Designing a small binder for a YncE family protein

A lone tyrosine stands out at the site we are looking at, the only aromatic residue in a patch of strands and loops rich in valine, leucine and serine. It belongs to our target, a YncE family protein from a species of Nocardia, and the sequence we have may be just one domain. All structures and effects here come from a prediction model, and real binding may differ.

The target sequence is: MGSGSYAVDPVTKSVVGSIDSPVGGELLVVDPRTNTAFITSDSKIVVLDLAKGVYAGTIDLGHRGYWIAIDPAAGNVYVPASGTSGSAGLTVIDTATRTVKGVINIGDSAEGITADPLSHKVYVRPLASEIIVVEPCATMKCN

We start from this 80-residue minibinder: MIKYESDKFTIEAEVDDDGIANGALFDKDGNVKASIVIMNPEKEKVNAVLLLRRDGKLHFFLLRNVSIEDVFETIDEYIQ

Predicted structure:
Amino acid sequence: MGSGSYAVDPVTKSVVGSIDSPVGGELLVVDPRTNTAFITSDSKIVVLDLAKGVYAGTIDLGHRGYWIAIDPAAGNVYVPASGTSGSAGLTVIDTATRTVKGVINIGDSAEGITADPLSHKVYVRPLASEIIVVEPCATMKCN
Amino acid sequence: MIKYESDKFTIEAEVDDDGIANGALFDKDGNVKASIVIMNPEKEKVNAVLLLRRDGKLHFFLLRNVSIEDVFETIDEYIQ
């Protein structure tokens, strides 16, 4: 087990757990193909496997993250750097392996992100400028 | 749309095209106290997640293979 804890409640078949999250600010996406939830929390992604009912650990982002998007068909979760960290990375997480497959430099922290499941493009809203369009599947392997 | 109301809180969640209900738990003042996700809420048994931040920790509750009423009752017992 990484940082964090959990327990299974035998009466309700539930998993109860927690991790340190001193700053707060959590967003969640779900991969409907695997029933897996990915939650941003500080510099980590919490992975919850809803199909198996388990806390599957965390993924280190290497930067503070808040905004999160998913393209299930491409097999990617996208988490841009957020806040005042000075980081400009867009972390790409492989949904099948639950690991970081790459980081794309977007030049700024983000205050929003949307993934288009049809074109597989990603639209990132930087803090103070126009939307940045990224094509992850043009530069890295996708499903 | 899923709605649940008790004397302590209200839950509202919208079901998307993939059958995922995503929403929040609101206290009686209208403040968001938690996030909730319910997978395929039309099924007899569902899986659900409740996310609650308290005292610098993110608490998560995974309920698996329970009725949606059991999801709400479990949450009602926890949010005291």

The binder's sixth strand pairs, backbone to backbone, with the target strand running through Val15, Gly17 and Ile19. From there, binder Phe60 reaches that tyrosine, Tyr55, while neighboring binder strands cover target Leu28, Val30 and Leu50. Edited positions are always the binder's, and each candidate is made from, and compared with, the best design so far.

We begin with Arg53 to Tyr and Phe60 to Asn. Due to these edits, the predicted interaction is badly undermined. The model cannot place the binder with confidence, so only the old contacts can guide us. Arg53 hydrogen bonds to the backbone of target Ser21 and Pro22, and Phe60 lies against target Val46, Leu48 and Tyr55. A small polar asparagine probably covers that greasy patch poorly.

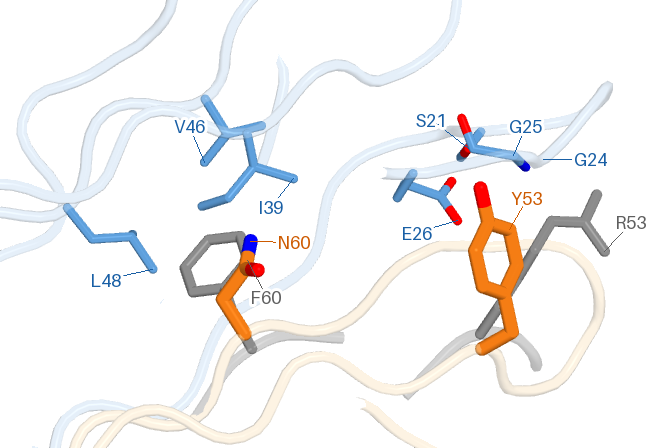
Phe60 to Asn and Arg53 to Tyr, overlaid on the earlier pose near target Ser21, Glu26 and Leu48, with old side chains gray, new ones orange and target residues blue. Throughout, dashed lines are the polar contacts of just the one model drawn; some don't hold up in repeat predictions, and the text doesn't count them.

Next come Asn47 to Ile and Phe60 to Tyr. With these, the modelled association seems to deteriorate sharply, and no reliable pose emerges. Isoleucine cannot make the side-chain hydrogen bond that Asn47 offers the backbone of target Leu50, and tyrosine may push a hydroxyl into nonpolar surroundings. Either could be responsible.

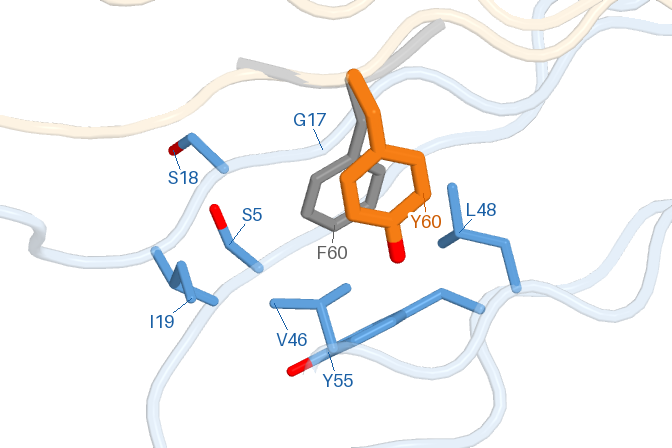
Phe60 to Tyr, overlaid on the earlier pose among target Ile19, Val46, Leu48 and Tyr55.

The binder with Met39 to Lys and Phe60 to His is a far weaker predicted hit than the best design so far. Its placement is uncertain. Met39 normally rests on target Val30 and Leu50, so both edits bring polar groups to hydrophobic surfaces, a plausible cost.

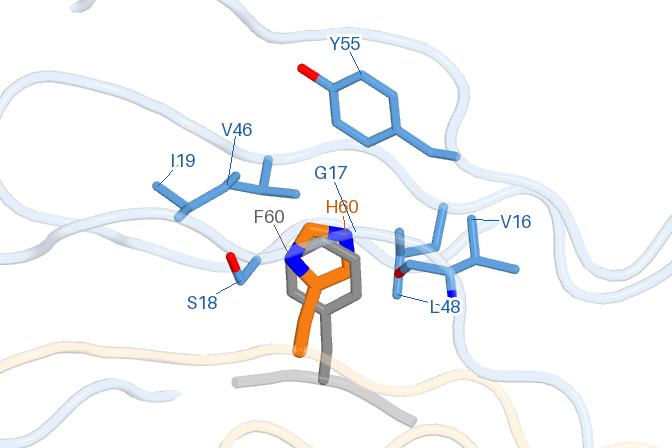
Phe60 to His, with target Val46, Leu48 and Tyr55.

Now take Leu58 to Phe with Leu62 to Ala. Our model estimates that they greatly diminish binding, and it settles on no pose. Leu58 sits against target Glu26, where a ring may not fit. Leu62 spans target Val15, Leu48, Leu50 and Val54, much more than alanine's methyl group could cover.

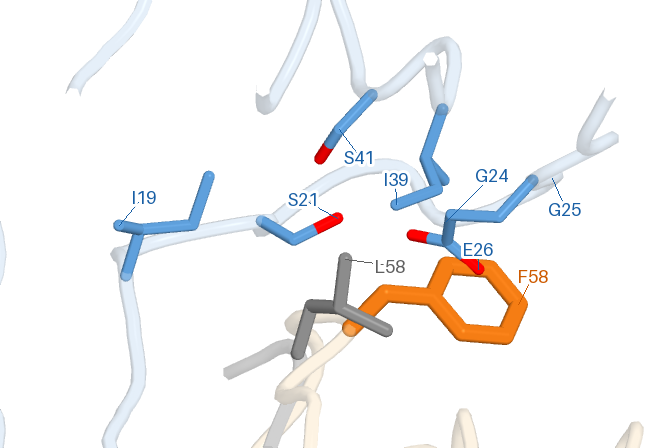
Leu58 to Phe, overlaid on the earlier pose near target Ile19, Glu26 and Ile39.

Our next candidate carries Val37 to Lys and Leu62 to Ile. Due to this pair, the predicted interaction is reinforced, and we carry both forward. Lys37 keeps valine's contact with target Leu28, presumably through the hydrocarbon part of its chain. Ile62 still covers target Leu48 and Leu50, while its backbone hydrogen bond moves from target Val15 to Ser14. Binder Phe60 also gains a backbone bond to target Val16. Isoleucine favors strands, which may help, but we cannot divide the credit.

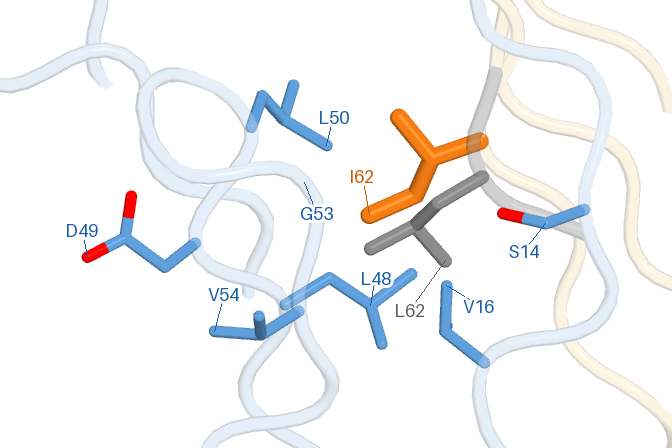
Leu62 to Ile, with target Ser14, Val16, Leu48 and Leu50.

Then we have Arg53 to Ala, Phe60 to Leu and Asn65 to Asp. With these, the predicted association seems to deteriorate severely, leaving no trustworthy pose. Alanine gives up the salt bridge Arg53 now makes with target Glu26, and leucine offers less surface than phenylalanine. Aspartate puts a negative charge where Asn65 touches target Asp9, inviting repulsion.

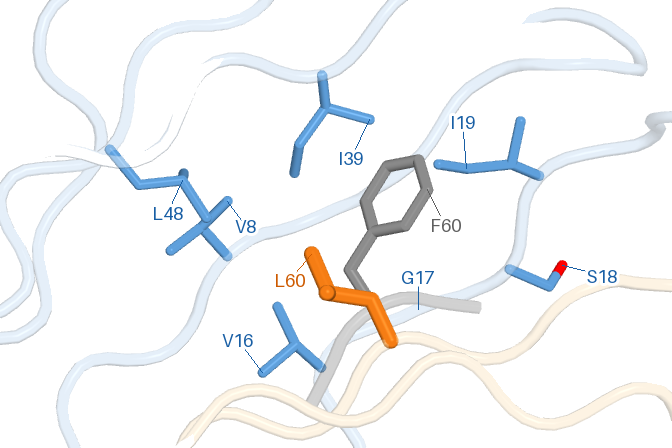
Phe60 to Leu, with target Ile19, Ile39 and Leu48.

A binder with Met39 to Tyr, Phe60 to Tyr and Asn65 to Lys comes out as a much weaker predicted hit. The model is unsure where it sits. The edits disturb Met39 on target Val30, Asn65 on target Asp9 and Val11, and the ring beside target Tyr55. Tyrosine at position 60 has now fared badly with different partners, which casts suspicion on its hydroxyl.

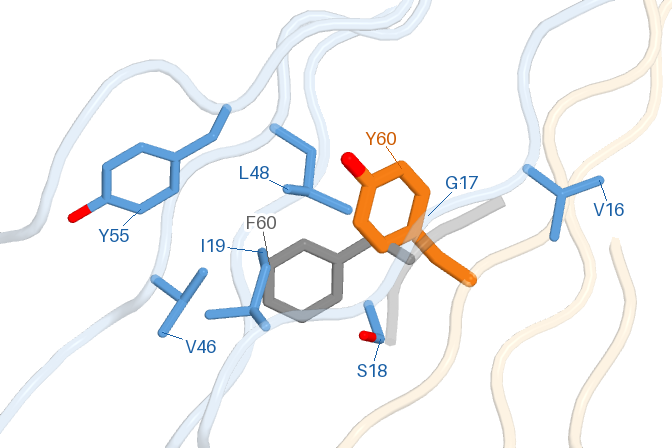
Phe60 to Tyr, with target Val46, Leu48 and Tyr55.

Consider Lys57 to Val with Arg64 to Lys. The model estimates that these diminish binding. Valine loses the salt bridge to target Asp20 and only grazes that strand. Lys64 rests on target Ala51, Lys52 and Gly53 without arginine's hydrogen bonds to target Thr12 and Ala51. Losing polar links at both ends of the binder's strand may explain the drop.

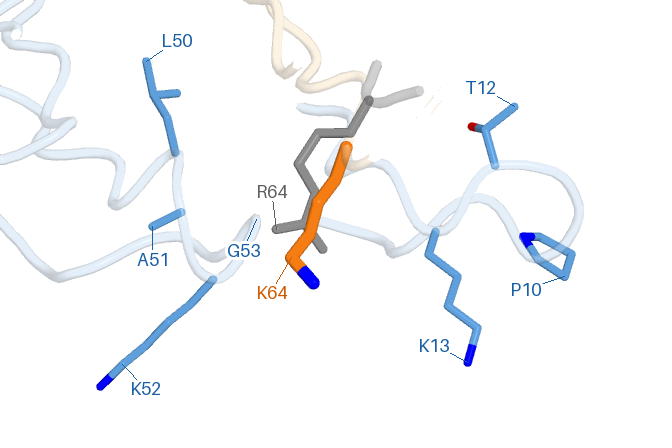
Arg64 to Lys, with target Thr12, Ala51, Lys52 and Gly53.

Here are Lys37 to Tyr, Val49 to Leu and Asp70 to Glu. Due to these edits, the modelled interaction is reinforced, and this becomes the best design so far. Tyr37 stays on target Leu28. Leu49 keeps target Leu50 and trades Leu28 for Leu48. On the binder's helix, Asp70 hardly reaches target Lys13, whereas glutamate, a carbon longer, forms a salt bridge. Extra reach may be the useful change at both 49 and 70.

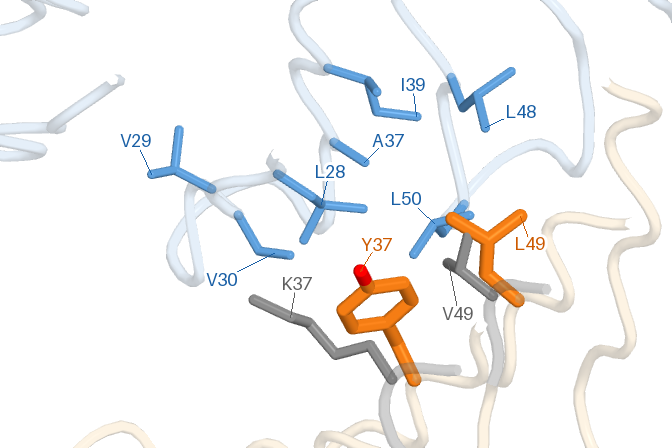
Val49 to Leu and Lys37 to Tyr, with target Leu28, Val30, Leu48 and Leu50.

We turn to Leu58 to Gln, Val66 to Met and Thr74 to Tyr. With them, the computed association seems to deteriorate. Gln58 keeps the backbone bond to target Ile19 but loses leucine's packing against Ile19 and Glu26, and binder Arg53 loses its salt bridge. Met66 shifts from target Val11 to Thr12, and Tyr74 leaves target Lys13 for Thr12 and a hydrogen bond to Ser14. Those new contacts apparently do not compensate.

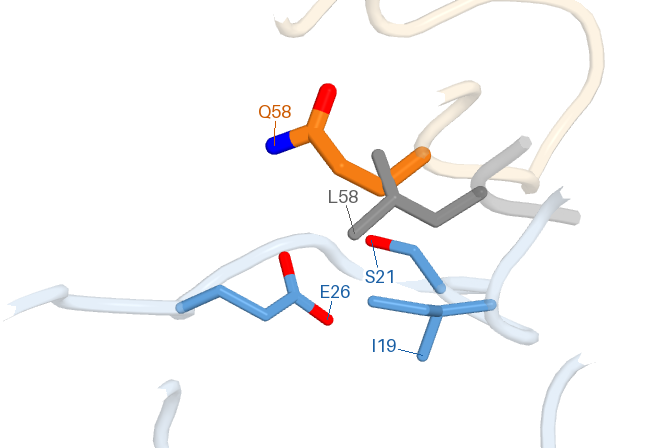
Leu58 to Gln, with target Ile19, Ser21 and Glu26.

The binder with Tyr37 to Lys and Arg64 to Thr is a stronger predicted hit, and we keep both edits. Lys37 returns, touching target Val30 as well as Leu28. Arg64 had hydrogen bonded to target Thr12, Ala51 and Lys52. Thr64 instead pairs its backbone with target Lys13 and bonds to the backbone of target Leu50 and Gly53. A short hydroxyl-bearing side chain seems well matched to this turn, although Lys37 may contribute too.

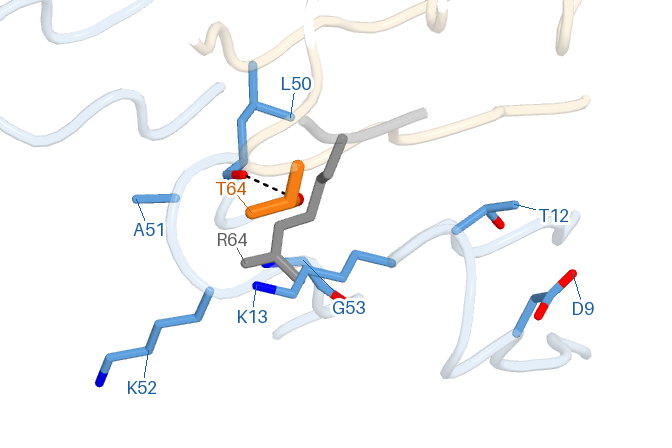
Arg64 to Thr, with target Lys13, Leu50, Ala51 and Gly53.

Now for Ile20 to Lys and Leu58 to Trp. Our model estimates that they diminish binding heavily, and it offers no dependable pose. Lysine brings a charge to where Ile20 meets target Val30, and tryptophan may be too bulky for leucine's place against target Ile19 and Glu26.

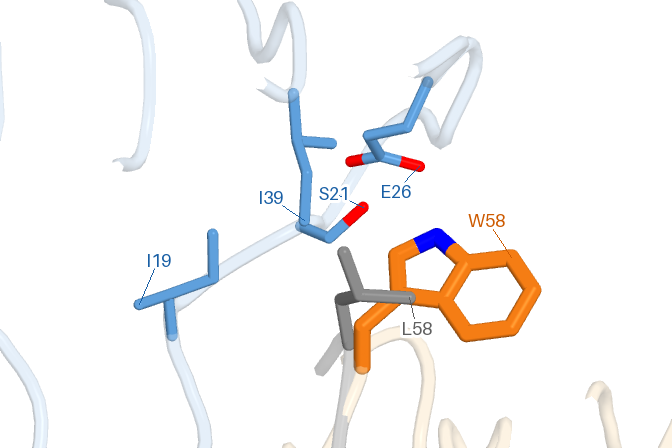
Leu58 to Trp, overlaid on the earlier pose near target Ile19, Glu26 and Ile39.

Another candidate pairs Leu49 to Phe with Thr64 to Leu. Due to these, the predicted interaction is seriously undermined. With the placement uncertain, we can only infer why. Leucine lacks threonine's hydroxyl for bonding to the target backbone at Leu50 and Gly53, and phenylalanine may crowd target Leu48 and Leu50.

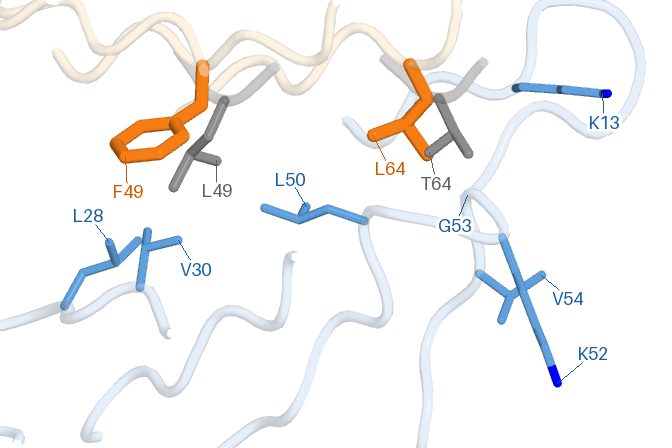
Thr64 to Leu and Leu49 to Phe, with target Leu28, Leu50 and Gly53.

With Leu58 to Tyr and Tyr78 to Phe, the modelled association seems to deteriorate markedly. This time we see the binder shift. Tyr58 touches target Gly24, having lost the backbone bond to Ile19, and Phe78 only brushes target Val16, on which tyrosine had rested. Binder Phe60 also leaves target Tyr55. A ring at position 58 may be prying the paired strands apart.

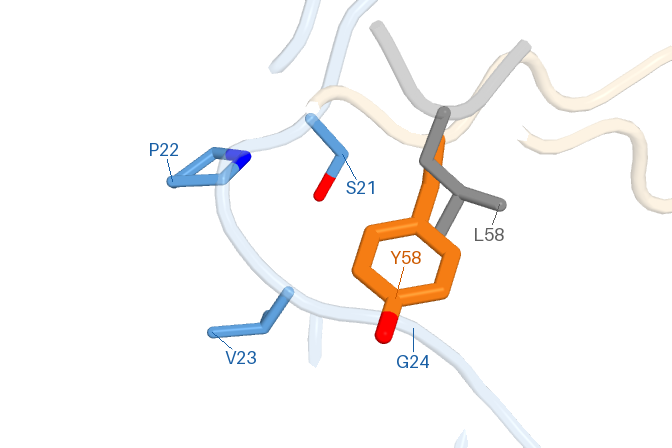
Leu58 to Tyr near target Ser21, Pro22 and Gly24, with the old binder overlaid on the new pose.

The binder with Leu49 to Val, Leu63 to Phe and Thr64 to Arg is predicted to be a far weaker hit. Val49 keeps target Leu50 but no longer reaches Leu48. Phe63 gains a contact with target Ser14, which leucine scarcely touched. Arg64 lies along target Ala51 to Gly53 without threonine's hydrogen bonds. Two of these edits undo earlier accepted ones, which supports the value of Leu49 and Thr64 without separating them.

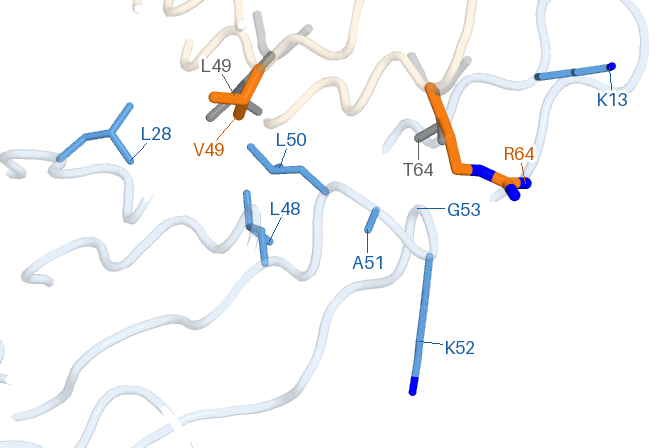
Thr64 to Arg and Leu49 to Val, with target Leu48, Leu50, Ala51 and Gly53.

Next are Ile20 to Met and Phe61 to Tyr. The model estimates that they diminish binding. Met20 keeps the contact with target Val30. Tyr61 stays on target Ser14 but moves from Val16 toward Lys13 and Val15, and neighboring Ile62 loses its backbone bond to target Val15. The strand pairing may be disturbed, but binder Phe60 gains contacts, so the explanation is incomplete.

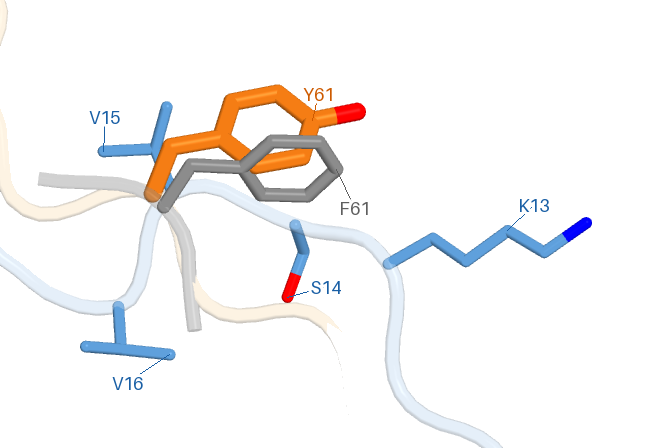
Phe61 to Tyr, with target Lys13, Ser14, Val15 and Val16.

Then come Ala48 to Met and Phe60 to Met. Due to these edits, the computed interaction is deeply undermined. Ala48 hardly touches target Leu50, and Met48 finds no lasting target contact. Met60 makes backbone bonds to target Val16 and Gly17 and still touches Leu48, but loses Tyr55. A flexible chain seems a poor substitute for the flat ring, though Met48 could also strain the binder itself.

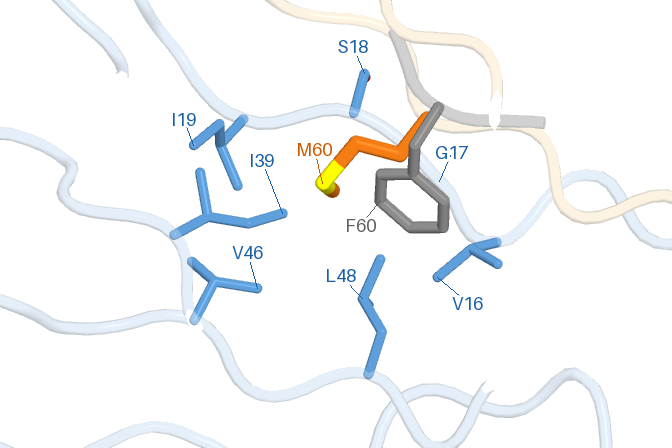
Phe60 to Met, with target Val16, Gly17, Ser18 and Leu48.

With Asp18 to Met, Phe60 to Met and Ile62 to Val, the predicted association seems to deteriorate steeply. Met18 keeps target Pro32 and adds Pro72, but Met60 again misses target Tyr55. The shorter Val62 loses target Leu48, and its backbone bond moves from target Val15 to Ser14. An added contact at the rim apparently cannot pay for thinner packing in the center.

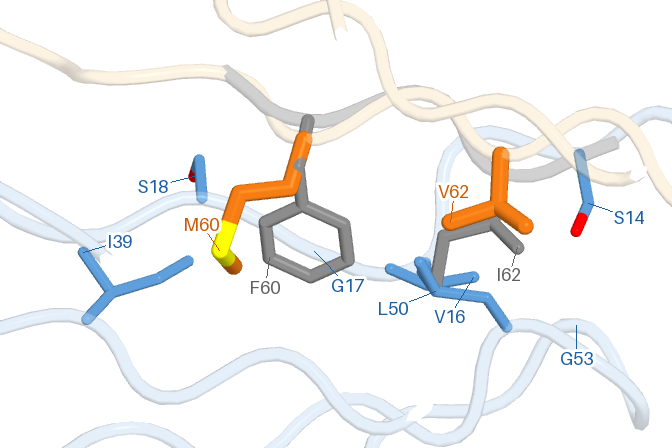
Phe60 to Met and Ile62 to Val, with target Ser14, Val16, Gly17 and Leu50.

A binder with Phe61 to Asp and Thr64 to Arg is a much weaker predicted hit, and the model cannot dock it convincingly. Aspartate replaces the ring on target Ser14 and Val16 with a small charged group that suits strands poorly. Arginine probably forfeits threonine's close hydrogen bonds to the target backbone again.

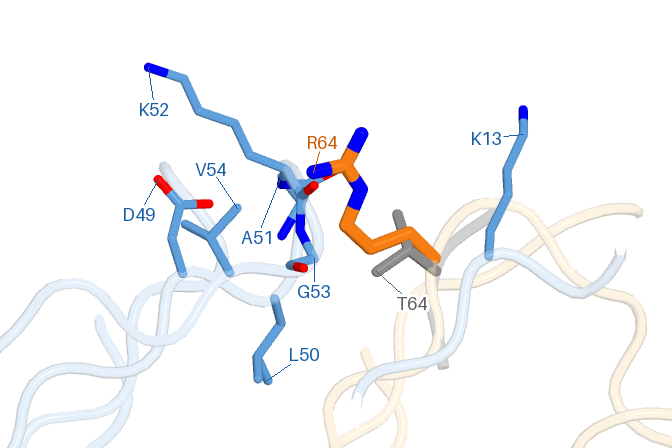
Thr64 to Arg, overlaid on the earlier pose near target Lys13, Leu50 and Gly53.

The best design overall is therefore the one that brought in Thr64. It differs from the start by Val37 to Lys, Val49 to Leu, Leu62 to Ile, Arg64 to Thr and Asp70 to Glu. It is predicted to bind far better than the starting design, and the model is confident in its interface.

Its sequence is: MIKYESDKFTIEAEVDDDGIANGALFDKDGNVKASIKIMNPEKEKVNALLLLRRDGKLHFFILTNVSIEEVFETIDEYIQ

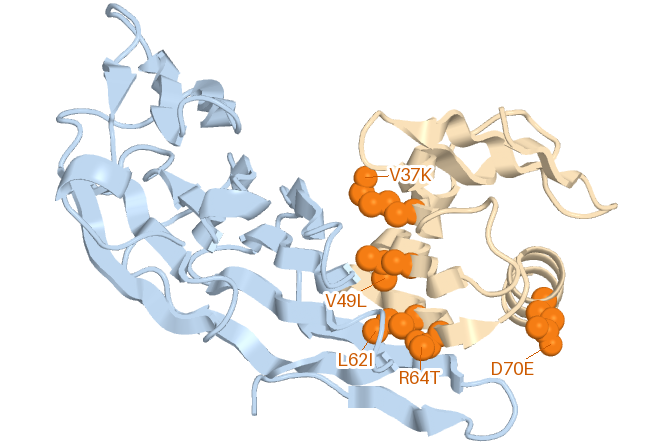
The whole final complex, with the target pale blue, the binder pale orange and the side chains that differ from the start as orange spheres.

So what does this target want? Every candidate combines edits, so preferences at single positions remain inferences. The predictions favor a binder strand paired with the target from Lys13 to Ile19, with hydrophobic side chains at its center. Position 60 is the clearest case: phenylalanine lies on target Leu48 and Tyr55, and every candidate replacing it fares far worse. Leucine is favored at 58, phenylalanine at 61, and isoleucine at 62, which joins Leu49 in covering target Leu48 and Leu50.

Around that center, the predictions favor threonine at 64 to hydrogen bond with the target's backbone, Lys57 opposite target Asp20, and Ile20, Met39 and the long chain of Lys37 over target Val30. Glu70 is retained, although its salt bridge is absent from the final modelled interface. What they suggest avoiding is aromatic bulk at 49 or 58, smaller side chains at 62, a longer one in place of Thr64, and polar or charged replacements at 58, 60 and 61.